Scientist: The target is the DNA-binding response regulator MtrA from Gimesia, possibly just one domain of it. The binder is a 66-residue minibinder. Here are both sequences.

Target: MTYKTVMIADDDHDLTQALALRLRPLGFSVMRSPDASHALIGAMKILPDMIVLDVDMPNGNGLAVCEMLSSDVRFHNIPIIIHTGYSDQATIDRCTQLGAFYIHKCPGSPATITEVARRFLQTDSEQEVEMLDACNKSSTNGEFGFLF

Starting binder: QEEEEEEEKLTEEEVREIERRFAEAVRSGGSFASFLNQMLKASDASFRLFQRLWRLWRRARRRRRQ

Structure prediction before any mutation:
Amino acid sequence: MTYKTVMIADDDHDLTQALALRLRPLGFSVMRSPDASHALIGAMKILPDMIVLDVDMPNGNGLAVCEMLSSDVRFHNIPIIIHTGYSDQATIDRCTQLGAFYIHKCPGSPATITEVARRFLQTDSEQEVEMLDACNKSSTNGEFGFLF
Amino acid sequence: QEEEEEEEKLTEEEVREIERRFAEAVRSGGSFASFLNQMLKASDASFRLFQRLWRLWRRARRRRRQ
Repeated sequence: MTYKTVMIADDDHDLTQALALRLRPLGFSVMRSPDASHALIGAMKILPDMIVLDVDMPNGNGLAVCEMLSSDVRFHNIPIIIHTGYSDQATIDRCTQLGAFYIHKCPGSPATITEVARRFLQTDSEQEVEMLDACNKSSTNGEFGFLF
Repeated sequence: QEEEEEEEKLTEEEVREIERRFAEAVRSGGSFASFLNQMLKASDASFRLFQRLWRLWRRARRRRRQ
């Protein structure tokens, strides 16, 4: 079984745990990075299949990490999500300029990020999770936990 | 064999509409976020076209930075 890896760079432990609890049951390996330096180094070393970056991180800026990764051809096909509480137009425009996906931090954003991972990485075993268009707020809230 | 082709084909009008909306979205960041949300709910064929457009656009952007 080959795991696709989603890297999550965010120092909010509750948020990264919520993301991992949603992603791991779908068959993703989750790599967490607590700051910008570890995110950059880890991404270059591991080449994750998808990267989620917070903007406001210790020891750096997620947009700066995104810019550095986007200039590297090895990340050409790797979707990068900027997941941030900033909602000013300059931040949103910068994400688009960098070729990254802007997702605003809100209660629904973990589910949105999970669906991006599912649709981009195509690790769906096609039977377990139906299309989220019909998604009711089903509880997927962590019975499987962070097994890894 | 034939099932795969029939289920996943987009009409030419659908292709042009997605292409047009993608082009508009990349010019306006707020529109791109909204377009992503719509594409996440779209058919697999629509989403695959969106992925191709995104990859091409990322490639073109990288060249322009040089």

Scientist: What does the binding site look like, and how far can I trust what you tell me about it?

Colleague: Every structure and outcome here is computed by a prediction model, and none has been tested at the bench, so real binding is unknown. The modelled site is largely greasy and aromatic, with target residues Ile78, Pro79, Phe101, Ile103, Val116 and Phe120. Around it lie polar and charged spots: His76, Asp93 and Arg119. Binder helices 2 and 3 cover most of it. Phe32, Leu36 and Phe50 pack on Phe101, and Trp54 spans Asn77 to Pro79, Phe101 and Phe120. Asp44 forms a salt bridge with Arg119, while the backbones of Leu40, Ala42 and Ser43 hydrogen-bond to that same arginine.

Scientist: Take Asn37His+Trp57Phe, one substitution on helix 2 and one on helix 3. Would this variant bind less well than the baseline?

Colleague: No, it is predicted to bind better, so it becomes the baseline. Asn37 only grazes target Thr112, whereas His37 packs against it. Trp57 rests on Thr96 and Gly99, and the smaller Phe57 keeps just Gly99. Arg65 also loses its salt bridge with Glu67. The gain may come from the larger ring at 37, but the pair was never separated.

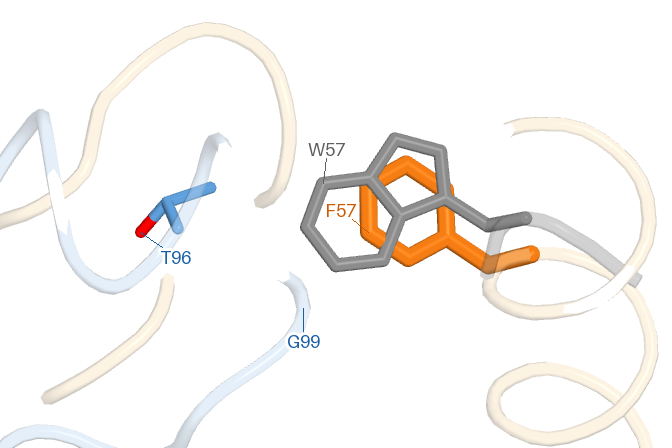
Trp57Phe near target residues Thr96 and Gly99, with the old side chain gray, the new one orange and the target blue. Throughout, dashed lines are the polar contacts of just the one model drawn; the discussion ignores those that don't recur across predictions.

Scientist: Next is Met39Leu+Arg58Gln+Arg62Ser, on helices 2 and 3. Which way does binding move?

Colleague: Sharply downward, by prediction, so the baseline stays. Arg58 had hydrogen-bonded through its side chain to the backbone of Phe75 and Ile78, and Arg62 to His76; Met39 lies lightly against Arg119. The model finds no trustworthy placement for the variant, so its new contacts can't be read. Removing two positive charges that also hydrogen-bond is a plausible cause.

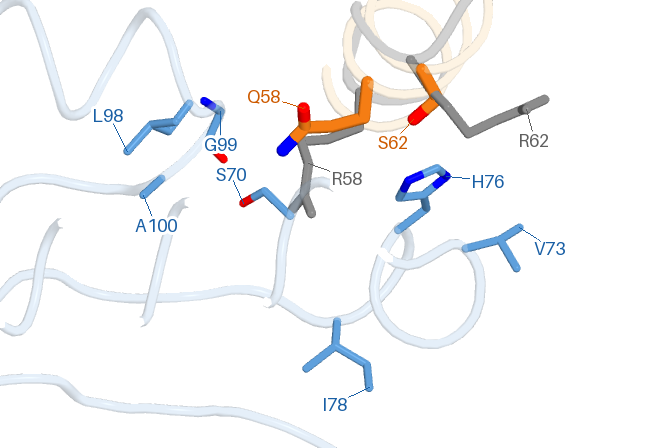
Arg58Gln and Arg62Ser, laid onto the earlier design's pose, near target residues Ser70, Val73, His76, Ile78, Leu98, Gly99 and Ala100.

Scientist: Briefly, Leu40Ile+Arg58Met and binding?

Colleague: Impaired, according to the prediction, and the design is dropped. Ile40 keeps everything Leu40 had: packing on Glu115, Val116 and Arg119, plus the backbone hydrogen bond to Arg119. Met58 still packs on Gly99 but loses the hydrogen bonds to Phe75 and Ile78, as expected of a side chain that can't replace arginine's. The pose also shifts, and Phe50 and Gln51 lose contacts with Phe120, so the blame can't be pinned on one substitution.

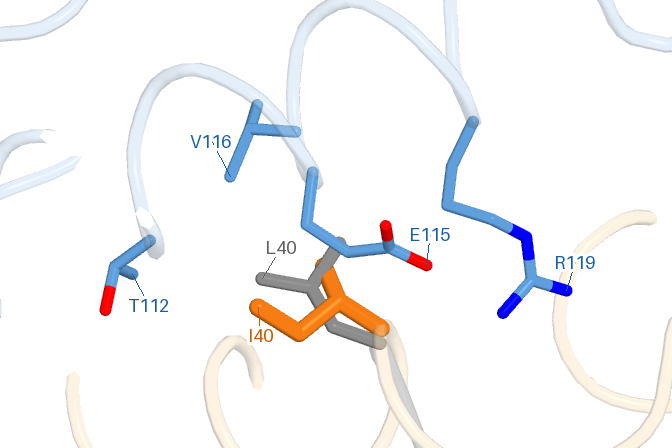
Leu40Ile, with the old binder laid onto the new pose, near target residues Thr112, Glu115, Val116 and Arg119.

Scientist: Would Ser28Asn+Arg58Thr, a loop position and helix 3 again, strengthen the grip?

Colleague: No, the grip is predicted to weaken, and the baseline stands. Ser28 lightly touches Gln89, Asp93 and Thr96; Asn28 holds nothing steadily. Thr58 makes a hydrogen bond to the backbone of His76, but the ones to Phe75 and Ile78 are gone. Threonine is shorter than arginine and uncharged, which may be why it falls short. Gly29 also loses its backbone hydrogen bond to Asp93, and His37 its packing on Thr112.

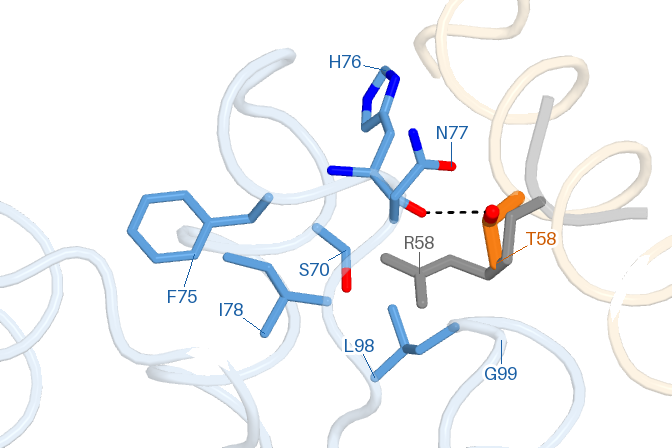
Arg58Thr near target residues Ser70, Phe75, His76, Asn77, Ile78, Leu98 and Gly99.

Scientist: Now Phe32Tyr+Arg61Thr, on helices 2 and 3. Would that disrupt binding?

Colleague: Yes, binding is predicted to suffer, so neither substitution is kept. Tyr32 still packs on Phe101 and adds Thr96, so contact there isn't the obvious problem. Arg61 had hydrogen-bonded to the backbone of Gln97 and packed on it, while the smaller Thr61 only brushes it. Elsewhere, the hydrogen bonds from Gly29 to Asp93 and from Gln51 to the Phe120 backbone disappear. The added hydroxyl on Tyr32 may sit poorly in a greasy spot, but the contacts don't settle it.

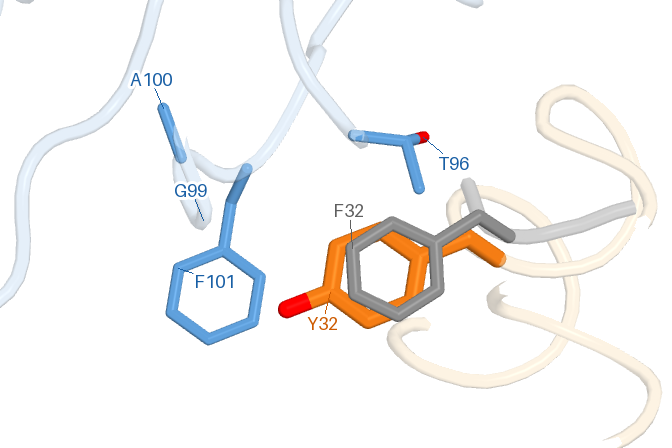
Phe32Tyr near target residues Thr96, Gly99, Ala100 and Phe101.

Scientist: Is Glu2Asp+Met39Leu+Arg62Lys worth synthesizing if my goal is tighter binding?

Colleague: No, it is predicted to bind far worse, and the baseline is unchanged. Glu2 has no steady contact with the target, so it is an unlikely culprit. Met39 sits lightly by Arg119, and Arg62 packs on His76 and hydrogen-bonds to it. Lysine keeps the positive charge but has fewer hydrogen-bonding groups than arginine, which may matter here. With no dependable pose for the variant, that remains a guess.

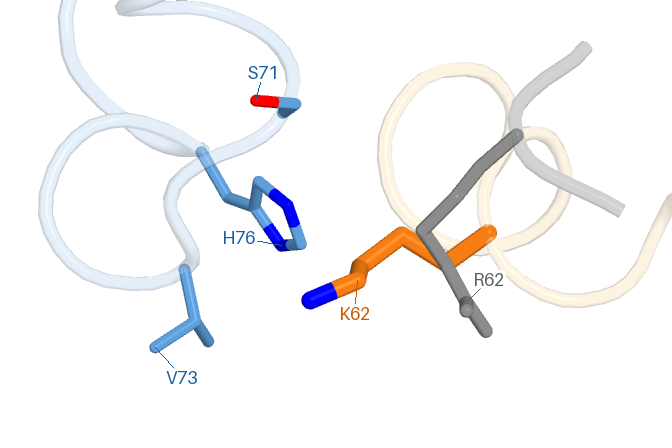
Arg62Lys near target residues Ser71, Val73 and His76.

Scientist: Ala42Asn+Gln51Val+Arg55Lys changes a loop and two helix 3 positions. Does it bind less well than the baseline?

Colleague: Yes, much less well by prediction, so it goes no further. Ala42 offers a backbone hydrogen bond to Arg119. Gln51 packs on Phe120 and hydrogen-bonds to its backbone, and Arg55 lies near Asn77 and Asp124. The interface can't be modelled with confidence afterward. Valine's side chain cannot form a hydrogen bond, so losing Gln51 is one possible reason among three substitutions.

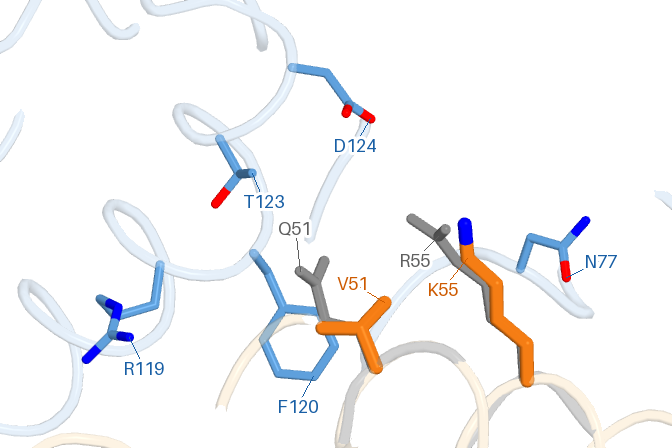
Gln51Val and Arg55Lys, laid onto the earlier design's pose, near target residues Asn77, Arg119, Phe120, Thr123 and Asp124.

Scientist: What direction does Phe32Leu+Leu40Gln take, with both substitutions on helix 2?

Colleague: Strongly downward in the predictions, and the baseline holds. Phe32 packs on Phe101, and Leu40 on Glu115, Val116 and Arg119. No reliable pose survives the change. Leu32 gives up an aromatic ring, and Gln40 puts a polar group where a greasy one had packed; either could hurt, and this design can't say which.

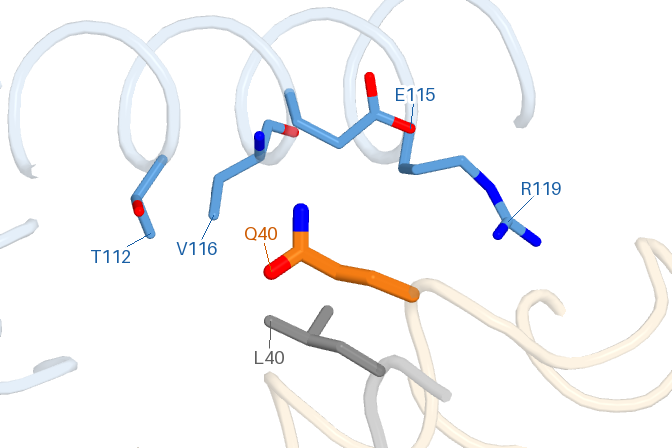
Leu40Gln near target residues Thr112, Glu115, Val116 and Arg119.

Scientist: And Phe32Leu+Trp54Ile, briefly?

Colleague: It impairs binding severely, the model predicts, so the baseline remains. Trp54 is the broadest contact on helix 3, packing on Asn77, Ile78, Pro79, Phe101 and Phe120, with a side-chain hydrogen bond to the Gly99 backbone. Isoleucine is smaller, has no ring and can't make that bond, a likely source of trouble. Phe32Leu is present too, though, and the variant's own pose is unresolved.

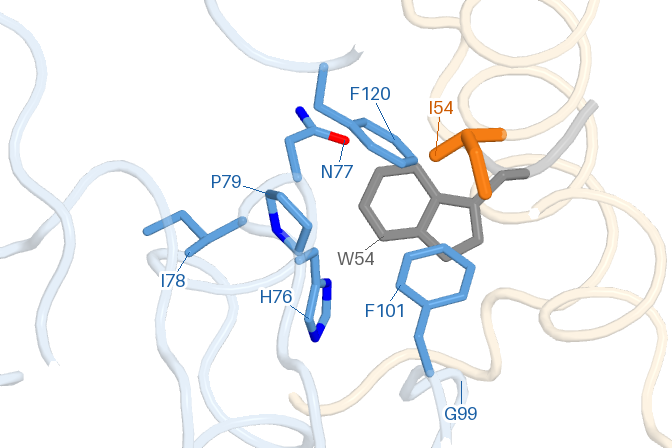
Trp54Ile, laid onto the earlier design's pose, near target residues His76, Asn77, Ile78, Pro79, Gly99, Phe101 and Phe120.

Scientist: Would Leu40Lys+Trp54Met strengthen how the binder holds on?

Colleague: No, the hold is predicted to weaken greatly, and both substitutions are discarded. Leu40 packs beside Arg119, so Lys40 would bring a positive charge close to another. Met54, meanwhile, replaces the wide tryptophan with a flexible chain that has no ring. The like charges are a reasonable suspect, but the model commits to no pose and the two effects can't be separated.

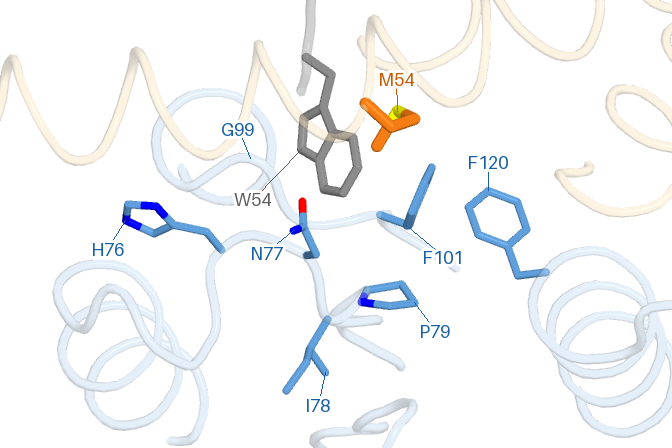
Trp54Met near target residues His76, Asn77, Ile78, Pro79, Gly99, Phe101 and Phe120.

Scientist: Gly30Ala+Arg48Leu+Arg55Tyr touches a loop and two helix 3 positions. Is binding disrupted?

Colleague: Yes, heavily, by prediction, so the baseline carries on. Gly30 sits lightly against Gln89 and Ile92, Arg48 packs on Thr123, and Arg55 lies near Asn77 and Asp124. Two positive charges vanish, one of them close to the acidic Asp124, which may contribute. No confident interface emerges, so the three can't be ranked against each other.

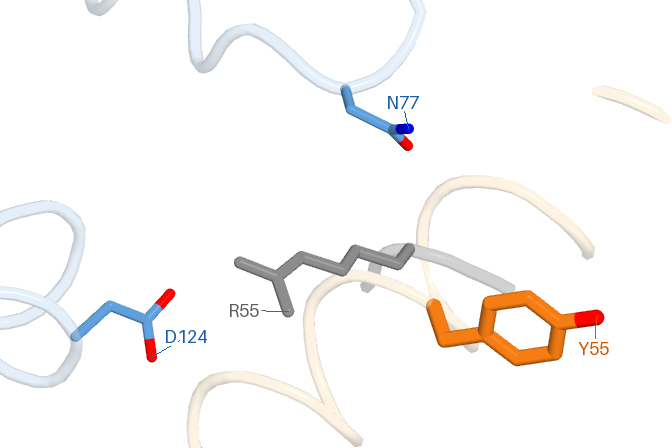
Arg55Tyr, laid onto the earlier design's pose, near target residues Asn77 and Asp124.

Scientist: Here's a single substitution on helix 3, Arg61Leu. Is it worth synthesizing for tighter binding?

Colleague: Likely yes: it is predicted to bind better, and it becomes the baseline. Arg61 had packed on Gln97 and hydrogen-bonded to its backbone. Leu61 gives that up for light touches on Thr96, Gln97, Leu98 and Gly99. Leucine has no charge to bury, which may help, though such loose contacts don't really explain the gain. Since nothing else changes, the improvement belongs to this substitution.

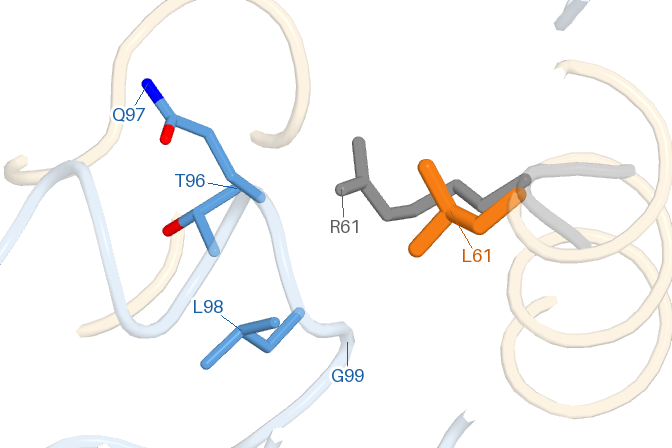
Arg61Leu, with the old binder laid onto the new pose, near target residues Thr96, Gln97, Leu98 and Gly99.

Scientist: Phe47Ile+Arg58Ser+Arg62Asn all fall on helix 3. Does this variant bind less well than the baseline?

Colleague: Yes, far less well in the predictions, so it is set aside. Phe47 packs on Arg119 and Phe120. Arg58 reaches the backbone of Phe75 and Ile78 and packs on His76 and Gly99, while Arg62 packs on and hydrogen-bonds to His76. The replacements are all smaller, and both arginine charges are lost, which plausibly loosens this side. The model offers no firm pose to confirm it.

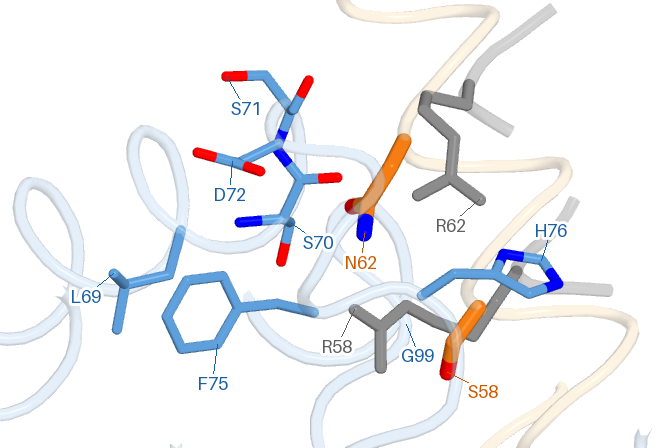
Arg58Ser and Arg62Asn, laid onto the earlier design's pose, near target residues Leu69, Ser70, Ser71, Asp72, Phe75, His76 and Gly99.

Scientist: What about Arg58Lys+Ala60Tyr, also on helix 3? Which direction?

Colleague: Upward: binding is predicted to improve, and this is the new baseline. Lys58 swaps the hydrogen bonds to Phe75 and Ile78 for one to the His76 backbone, and still packs on His76. Ala60 had packed on Phe148; Tyr60 instead skims Phe144 and Gly145. The pose shifts, and Phe22 now packs on Phe144. Keeping a positive charge at 58 may be what sets lysine apart from the earlier replacements there, but Tyr60 could equally be responsible.

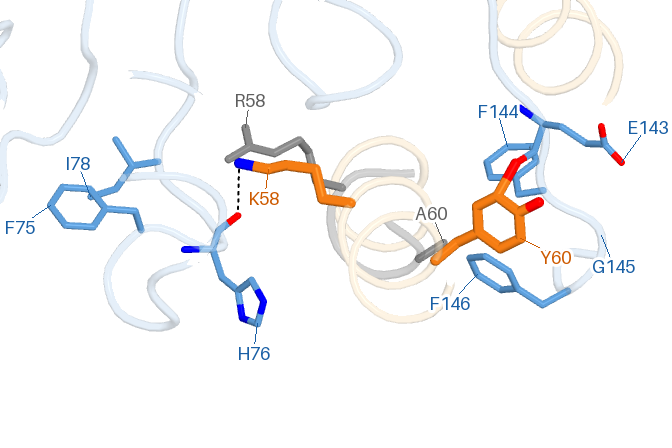
Arg58Lys and Ala60Tyr near target residues Phe75, His76, Ile78, Glu143, Phe144, Gly145 and Phe146.

Scientist: Ala33Leu+Ser43Asp, on helix 2 and in a loop: what happens to binding?

Colleague: It is badly impaired, by prediction, and the baseline stays put. Oddly, Leu33 gains contact: Ala33 only grazes Tyr102, while leucine packs on Tyr102 and Ile103. Asp43 keeps the backbone hydrogen bond to Arg119. But the pose shifts and Phe22 loses Phe144. Leucine's extra bulk may push the helix out of place, though the contacts alone don't account for so large a drop.

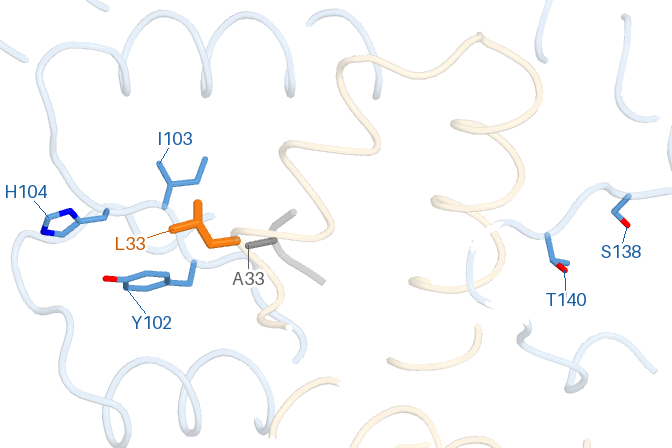
Ala33Leu near target residues Tyr102, Ile103, His104, Ser138 and Thr140.

Scientist: Consider Gly29Pro+Ser31Gly+Leu36Phe, a loop position and two on helix 2. Would it strengthen the grip?

Colleague: Yes, the grip is predicted to strengthen, so all three substitutions are carried forward. Leu36 packs on Phe101 alone, whereas Phe36 reaches Phe101, Ile103 and Val116. Pro29 packs on Gln89, where Gly29 had only light touches. Residue 31 has no steady contact either way. Some packing by Phe22, Leu40 and Phe50 is lost as the pose shifts. The larger aromatic ring at 36 suits its greasy neighbors and may drive the gain, but no variant isolates it.

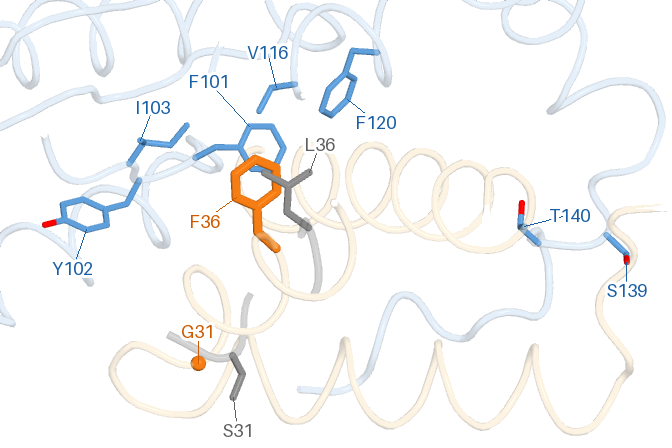
Leu36Phe and Ser31Gly near target residues Phe101, Tyr102, Ile103, Val116, Phe120, Ser139 and Thr140.

Scientist: So where does the baseline end up?

Colleague: That last design is the best overall, and it is predicted to bind far better than the starting one.

Final binder: QEEEEEEEKLTEEEVREIERRFAEAVRSPGGFASFFHQMLKASDASFRLFQRLWRLFKRYLRRRRQ

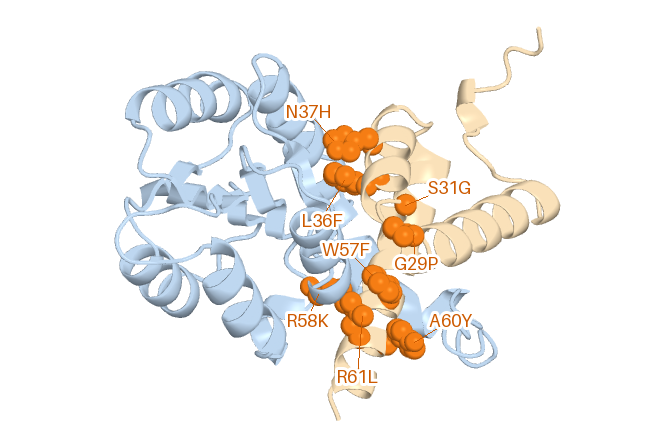
The whole final complex, with the target pale blue, the binder pale orange, and the side chains that differ from the start shown as orange spheres.

Scientist: What does this target want from a binder?

Colleague: The predictions favor a greasy, aromatic core. Trp54 is central, and Phe32, Phe36, Phe47 and Phe50 surround Phe101 and Phe120. Every design that replaces Trp54 or Phe32 is predicted to do worse, always with a partner substitution, so the case is strong but not isolated. Position 40 favors leucine: isoleucine, glutamine and lysine all appear in losing pairs.

Around that core, keep Asp44 opposite Arg119, with the backbone hydrogen bonds from 40, 42 and 43. Near His76, favor a positive charge at 58, where lysine appears in a winning pair and uncharged residues only in losing designs. Keep arginine at 62, since even lysine goes with a large predicted loss, though never alone. Position 61 is the clearest lesson: leucine by itself is predicted to beat arginine. Be wary of adding bulk at 33, and remember that extra contacts don't guarantee a better prediction.